# Mutating a nanobody against a TetR-like protein

The target is a TetR-like C-terminal domain-containing protein from Streptosporangiales.

Target sequence: MAAEGFTMFADTLERAATADVWEVGVAYVRFAIDHRPHFEVMFRPELYRVDDPSVRSAHERAAAVLVSSARSLSPGPEHDRMTTIAAWSLAQGFTSLWLSGALPESAGGDPEALARSMIRLVFGAMRGGPADR

Starting nanobody, numbered sequentially along its chain: QVQLQESGGGLVQAGGSLRLSCTTSGRTERINFMSWFRQAPGEEREFVGAILLVTDSPYYADSVKGRFTISRDNAKNTFYLQMNSLKTEDTAVYYCAALKKGGIEKPEYYDYWGQGTQVTVSS

The predicted pose of the binder on its target:
Amino acid sequence: MAAEGFTMFADTLERAATADVWEVGVAYVRFAIDHRPHFEVMFRPELYRVDDPSVRSAHERAAAVLVSSARSLSPGPEHDRMTTIAAWSLAQGFTSLWLSGALPESAGGDPEALARSMIRLVFGAMRGGPADR
Amino acid sequence: QVQLQESGGGLVQAGGSLRLSCTTSGRTERINFMSWFRQAPGEEREFVGAILLVTDSPYYADSVKGRFTISRDNAKNTFYLQMNSLKTEDTAVYYCAALKKGGIEKPEYYDYWGQGTQVTVSS
């Protein structure tokens, strides 16, 4: 069900944040691959009750972590909104391409490692390095 | 620029309780976790617990799980550690710390630290 999917998703994202907020986007990708049926239902609101309190609560938890983690990728406050949009689009776009089989074979067989490298390449350069610079 | 100030430390007998407070000031919009660490003489700083600020989700080290509770009061910019069923091995200097990014258990990732408050648990 959608409530179960959103709860599992929120738990996964929060756990990733304890390791590093920069890992939340990787956890997004991993969840979508490992729990594909739940992930696909979550983006089809006609299949569940959007106003169900447990669904809304879990959805809000997941969204809060995603927004907070994306903001941590931003080089400054004036870029926060666009960085959030870019990070979410990148995670979703990569996931869609991976799940559809659209990525070339040369990309490799480990989607989590690929997602991590892509996120670090795109957003790490803006801050002068991963994590501390 | 975030300043952290702990209070509430002291001497307590084993089995007792104590509540530590950490008052925050300054710009906190980029802080993802507030955490407690402790350090006994001759040892490295040990992770005690953390709270994810955006969801208020708490995380605890196994050694304190079930005995310690983390909470906060946003209106007062105050972050608490409630310590129950205290043991002599809980004796340490306790530090409040703020994390922007990195792992919650690794003190080297923390951006801001308080001065520490002594907790002594006597038998």

All structures and outcomes here are computed predictions, plausible but not verified by experiment.

## 1. Position 54

Would a mutant with alanine in place of the binder's Val54, in CDR2, be preferred over the starting design?

Result: Yes, it is predicted to bind far better. Valine rests against target Ala64, Val65 and Ser68, whereas alanine keeps only Ala64, and binder Asn32 gains contact with target Val21. The smaller side chain may let the nanobody settle more comfortably against this helix. This mutant becomes the template, the best design so far, on which new mutations are made.

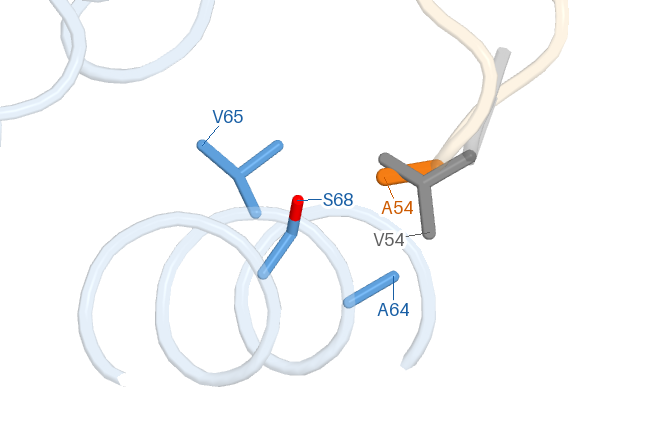
Alanine in place of Val54 near target Ala64, Val65 and Ser68, with the old side chain gray, the new one orange and target residues blue. The close-ups each come from a single predicted structure, whose polar contacts are dashed; a bond that most other predictions lack is treated as absent in the text.

## 2. Position 59

How would arginine in place of Tyr59, in CDR2, change the interaction?

Result: It is expected to weaken it greatly. Tyrosine hydrogen-bonds to target Glu14 and lies against Thr18, while the mutant has no reliable placement. A positive charge near Glu14 apparently cannot substitute for the ring and its hydroxyl.

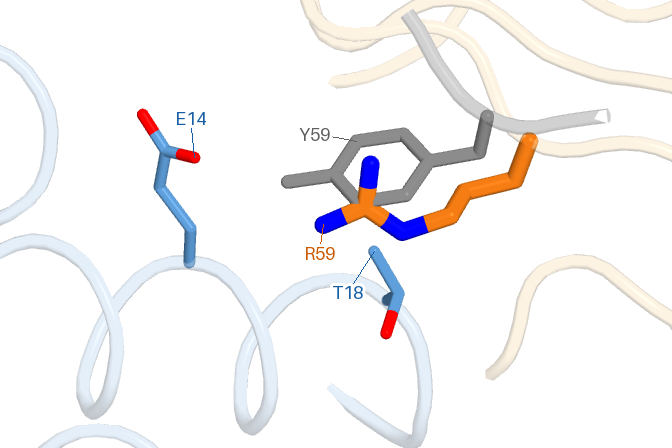
Arginine in place of Tyr59, with target Glu14 and Thr18.

## 3. Positions 32, 54 and 59

Do glutamine in place of Asn32 (CDR1), isoleucine in place of Ala54 and glutamine in place of Tyr59 (both CDR2) build on the template or undermine it?

Result: They severely undermine predicted binding. In the template, Asn32 touches target Val21 and hydrogen-bonds to Ser68, Ala54 meets target Ala64, and Tyr59 engages target Glu14 and Thr18. The mutant's position is uncertain, and no single mutation can be blamed.

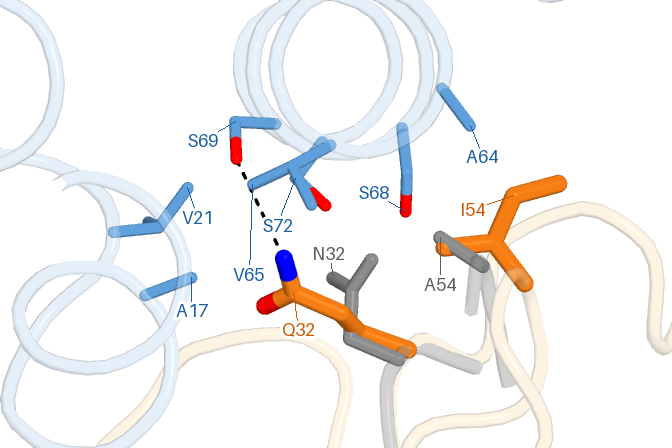
Glutamine in place of Asn32 and isoleucine in place of Ala54, near target Val21, Ala64, Ser68 and Ser72.

## 4. Position 29

What is the binding consequence of tryptophan in place of Glu29, in CDR1?

Result: Negligible, as modelled. Glutamate only grazes target Arg71, while tryptophan covers Arg71, Gly76 and Pro77 and hydrogen-bonds to Asp80. However, binder Arg30 loses its salt bridge to Asp80 and moves its hydrogen bond from the backbone of target Arg71 to that of Ser74. Gains and losses seem to cancel, and the template stays.

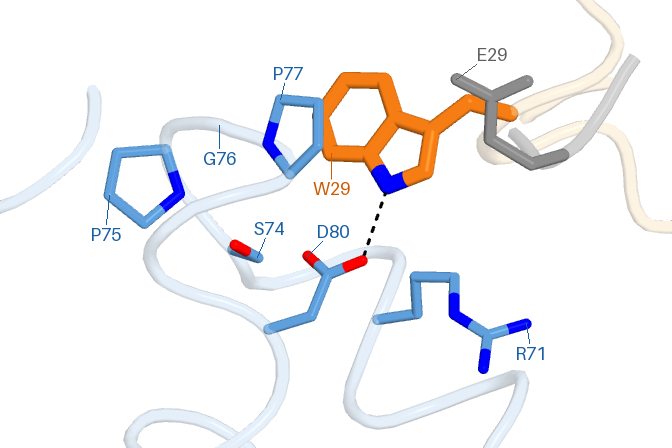
Tryptophan in place of Glu29, with target Arg71, Gly76, Pro77 and Asp80.

## 5. Positions 32, 52 and 102

Do serine in place of Asn32, lysine in place of Leu52 and tyrosine in place of Gly102, one in each CDR, help or harm?

Result: They harm predicted binding greatly, leaving no dependable bound arrangement. In the template, Asn32 engages target Val21 and Ser68, Leu52 leans on target Glu14, and Gly102 skims target Ala17 through Asp20. A bulky ring may not fit where glycine sits, but the three effects cannot be separated.

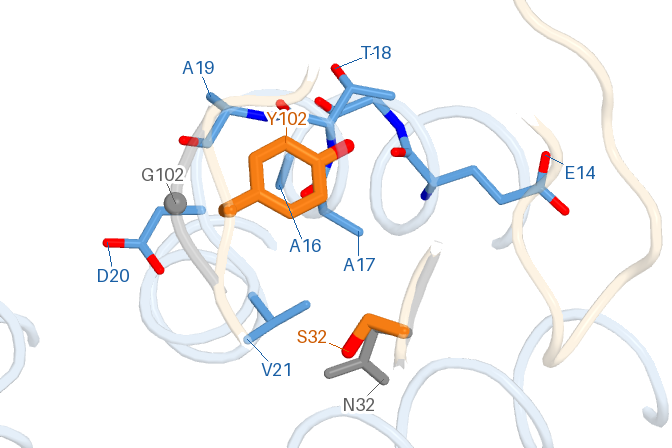
Tyrosine in place of Gly102 and serine in place of Asn32, overlaid on the template's pose beside target Glu14 through Val21.

## 6. Position 55

Is the mutant with valine in place of Thr55, in CDR2, predicted to bind more strongly?

Result: No, it is predicted to bind far more weakly. Threonine hydrogen-bonds to target Glu14 and nestles against Glu14 and Arg61, whereas the mutant cannot be placed reliably. Valine has nearly the same shape but no hydroxyl, which suggests that this polar group matters.

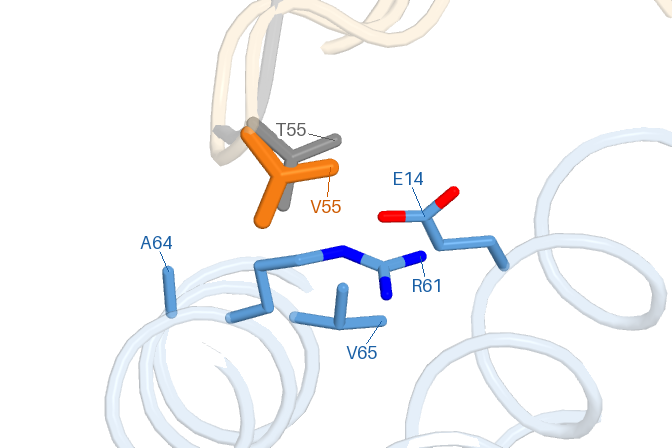
Valine in place of Thr55, overlaid on the template's pose near target Glu14 and Arg61.

## 7. Positions 30, 100 and 101

Would lysine in place of Arg30 (CDR1), with glutamate in place of Lys100 and glutamine in place of Lys101 (both CDR3), be preferred over the template?

Result: No, predicted binding is about the same. Lys30 preserves the salt bridge to target Asp80, and position 100 remains peripheral. Gln101 hydrogen-bonds to target Trp22 and removes a positive charge near target Arg133, which now pairs with binder Asp111. These contacts do not explain the lack of gain, and the template stays.

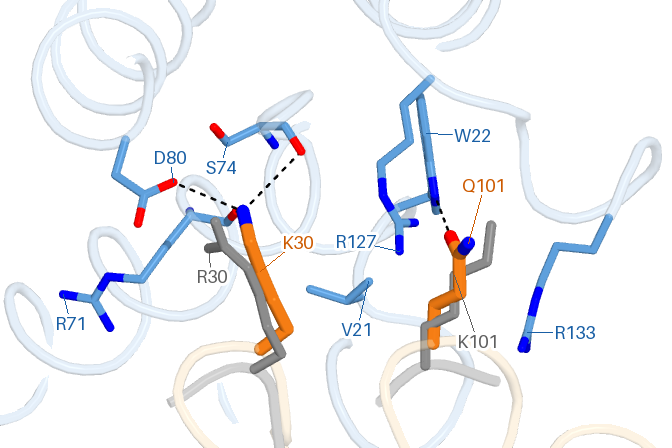
Glutamine in place of Lys101 and lysine in place of Arg30, with target Trp22, Arg71, Asp80 and Arg133.

## 8. Positions 55, 59 and 104

How would arginine in place of Thr55, asparagine in place of Tyr59 (both CDR2) and asparagine in place of Ile104 (CDR3) change the interaction?

Result: They are expected to weaken it sharply. Thr55 and Tyr59 both hydrogen-bond to target Glu14, while Ile104 sits against target Thr18 and bonds to it backbone to backbone. No trustworthy complex emerges for the mutant, perhaps because several anchors on one helix change together.

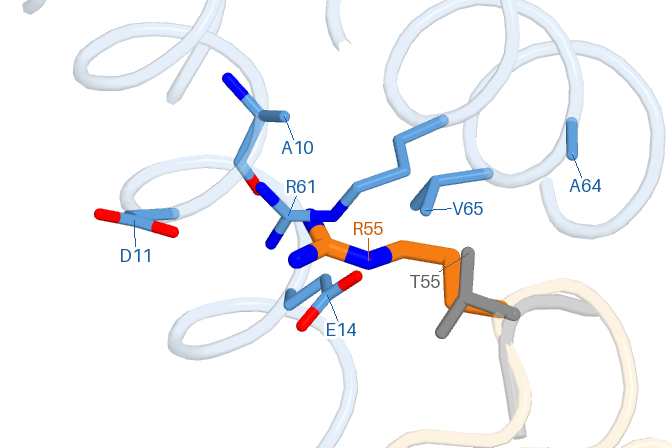
Arginine in place of Thr55, overlaid on the template's pose near target Asp11, Glu14 and Arg61.

## 9. Position 101

Does glutamine in place of the binder's Lys101, on its own, build on the template or undermine it?

Result: It builds on it, with better predicted binding. Lysine lies against target Trp22 but brings its charge close to target Arg133. Glutamine stays against Trp22 and hydrogen-bonds to it and to target Arg127, although binder Asn32 loses its bond to target Ser68. A neutral amide probably suits these positive surroundings better. This mutant becomes the template.

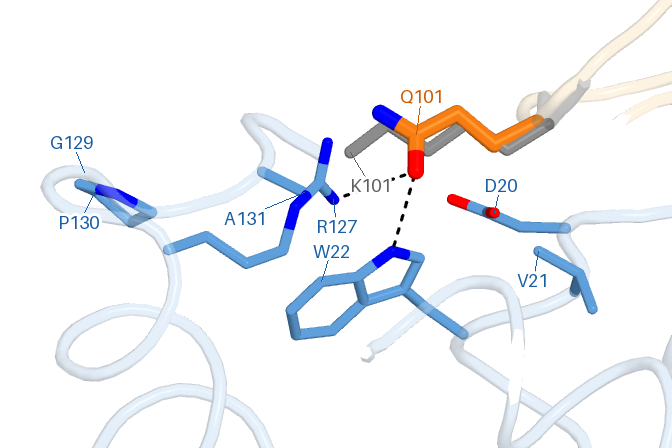
Glutamine in place of Lys101, with target Asp20, Trp22 and Arg127.

## 10. Position 55

What follows from proline in place of the binder's Thr55?

Result: Decline, and a steep one in predicted binding. Proline lacks the hydroxyl that threonine offers target Glu14 and may also distort CDR2. As with valine, the model finds no convincing fit.

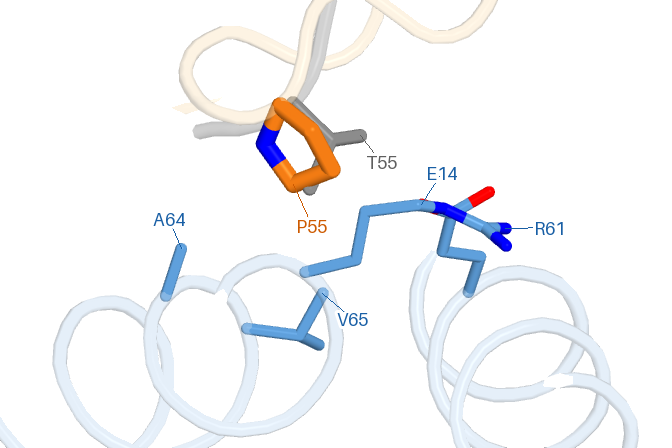
Proline in place of Thr55, overlaid on the template's pose near target Glu14 and Arg61.

## 11. Position 52

Does histidine in place of Leu52, in CDR2, help or harm?

Result: It harms predicted binding greatly. Both side chains touch target Glu14. Some contacts appear elsewhere, but binder Arg30 and Gly102 lose their hydrogen bonds to target Arg71 and Asp20, respectively. The polar ring may shift the interface, though the contacts do not clearly explain so large a loss.

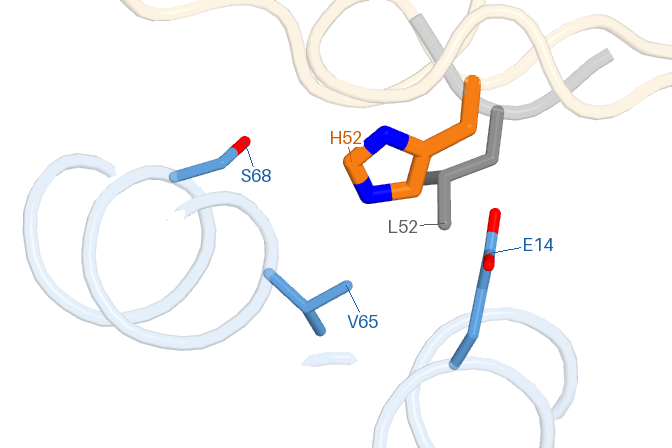
Histidine in place of Leu52, with target Glu14, Val65 and Ser68.

## 12. Positions 29, 57 and 103

Is a mutant with aspartate in place of Glu29, arginine in place of Ser57 and histidine in place of Gly103, one in each CDR, predicted to bind more strongly?

Result: Yes, its modelled binding is stronger. Where Ser57 hydrogen-bonds to target Glu14, Arg57 forms salt bridges with both Asp11 and Glu14, despite lying near target Arg61. Asp29 gains a backbone hydrogen bond to target Arg71. His103 keeps glycine's backbone bond to target Ala19 and adds packing there. Meanwhile, binder Tyr59 switches its hydrogen bond to the Glu14 backbone, and binder Arg30 loses its bond to Arg71. Charge pairing plausibly helps, but no mutation is tested alone. All three enter the template.

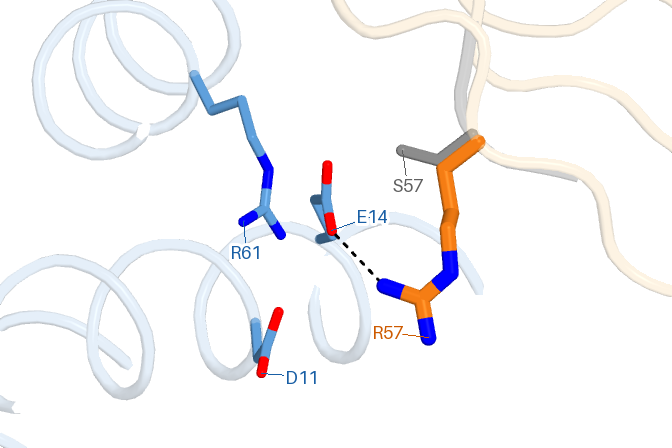
Arginine in place of Ser57, with target Asp11, Glu14 and Arg61.

## 13. Positions 53, 100 and 103

Would valine in place of Leu53 (CDR2), with asparagine in place of both Lys100 and His103 (CDR3), be preferred over the template?

Result: No, the two are predicted to bind about equally. Position 53 makes no lasting target contact either way, and Asn103 reproduces histidine's contacts with target Ala19. New hydrogen bonds from binder Asn100 to target Ser72 and from binder Asn32 to target Ser68 bring no evident benefit. The template stays.

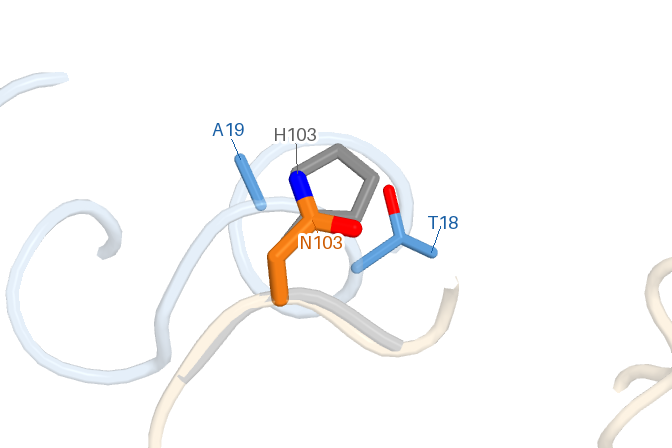
Asparagine in place of His103, with target Thr18 and Ala19.

## 14. Position 54

How would isoleucine in place of the binder's Ala54, on its own, change the interaction?

Result: It is predicted to weaken it greatly. Isoleucine reaches target Ser68 as well as Ala64, but other contacts rearrange: binder Leu52 leaves target Glu14, and binder Asn32 trades its bond to target Ser72 for one to Ser68. Like valine, this branched side chain probably crowds the helix.

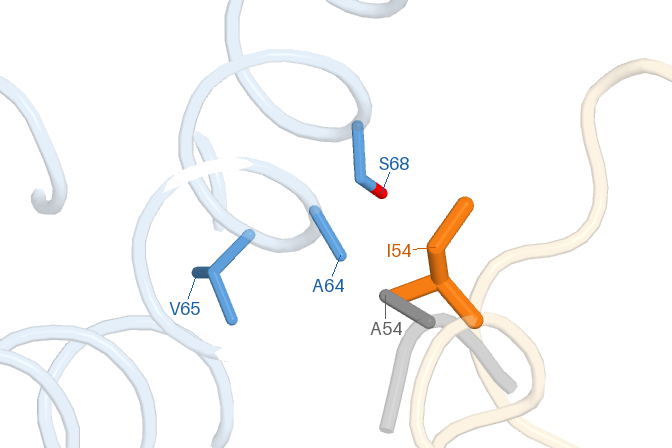
Isoleucine in place of Ala54, with target Ala64, Val65 and Ser68.

## 15. Position 103

Does leucine in place of His103, in CDR3, build on the template or undermine it?

Result: It undermines it, with weaker predicted binding. Leucine retains the backbone bond to target Ala19 but loses the packing. Binder Gly102 also loses its bond to target Asp20, although binder Gln101 gains one. Polar histidine and asparagine may simply sit better here.

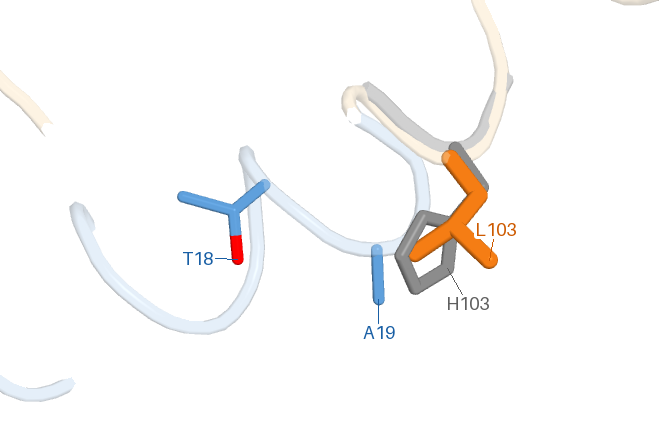
Leucine in place of His103, with target Thr18 and Ala19.

## What the predictions favor

Mutant 12 is the best design, with a confidently modelled interface and far better predicted binding than the start. It carries Asp29, Ala54, Arg57, Gln101 and His103.

Final sequence: QVQLQESGGGLVQAGGSLRLSCTTSGRTDRINFMSWFRQAPGEEREFVGAILLATDRPYYADSVKGRFTISRDNAKNTFYLQMNSLKTEDTAVYYCAALKQGHIEKPEYYDYWGQGTQVTVSS

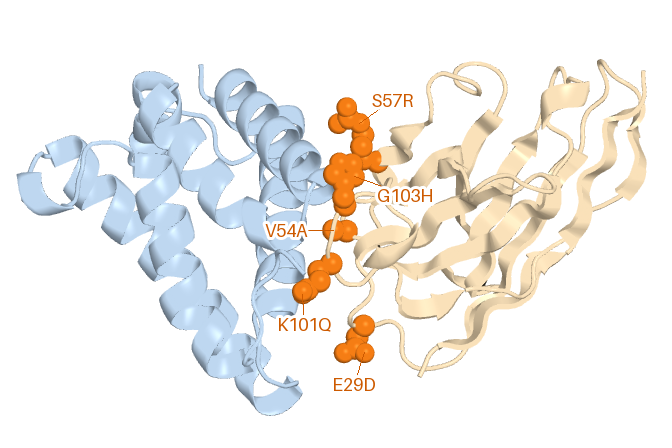
The final complex, with the target pale blue, the binder pale orange and side chains that differ from the start as orange spheres.

The predictions favor a CDR2 that surrounds target Glu14 with leucine at 52, hydroxyl-bearing threonine at 55 and tyrosine at 59. Arginine at 57 complements target Asp11 and Glu14, though its individual contribution is unknown. Position 54 does best with a small alanine against target Ala64.

In CDR3, they favor neutral glutamine at 101 beside target Trp22, backbone hydrogen bonds from positions 102–104 to target Thr18 through Asp20, and histidine or asparagine at 103. In CDR1, a positive residue at 30 pairs with target Asp80, Asn32 meets target Val21 and Ser72, and Phe33 rests on target Ala17 and Thr18. Binder positions 29, 53 and 100 appear more tolerant.

The predictions argue against branched bulk at 54, loss of the hydroxyl at 55, histidine at 52, arginine at 59 and leucine at 103. They also show that added contacts need not help when existing ones are displaced.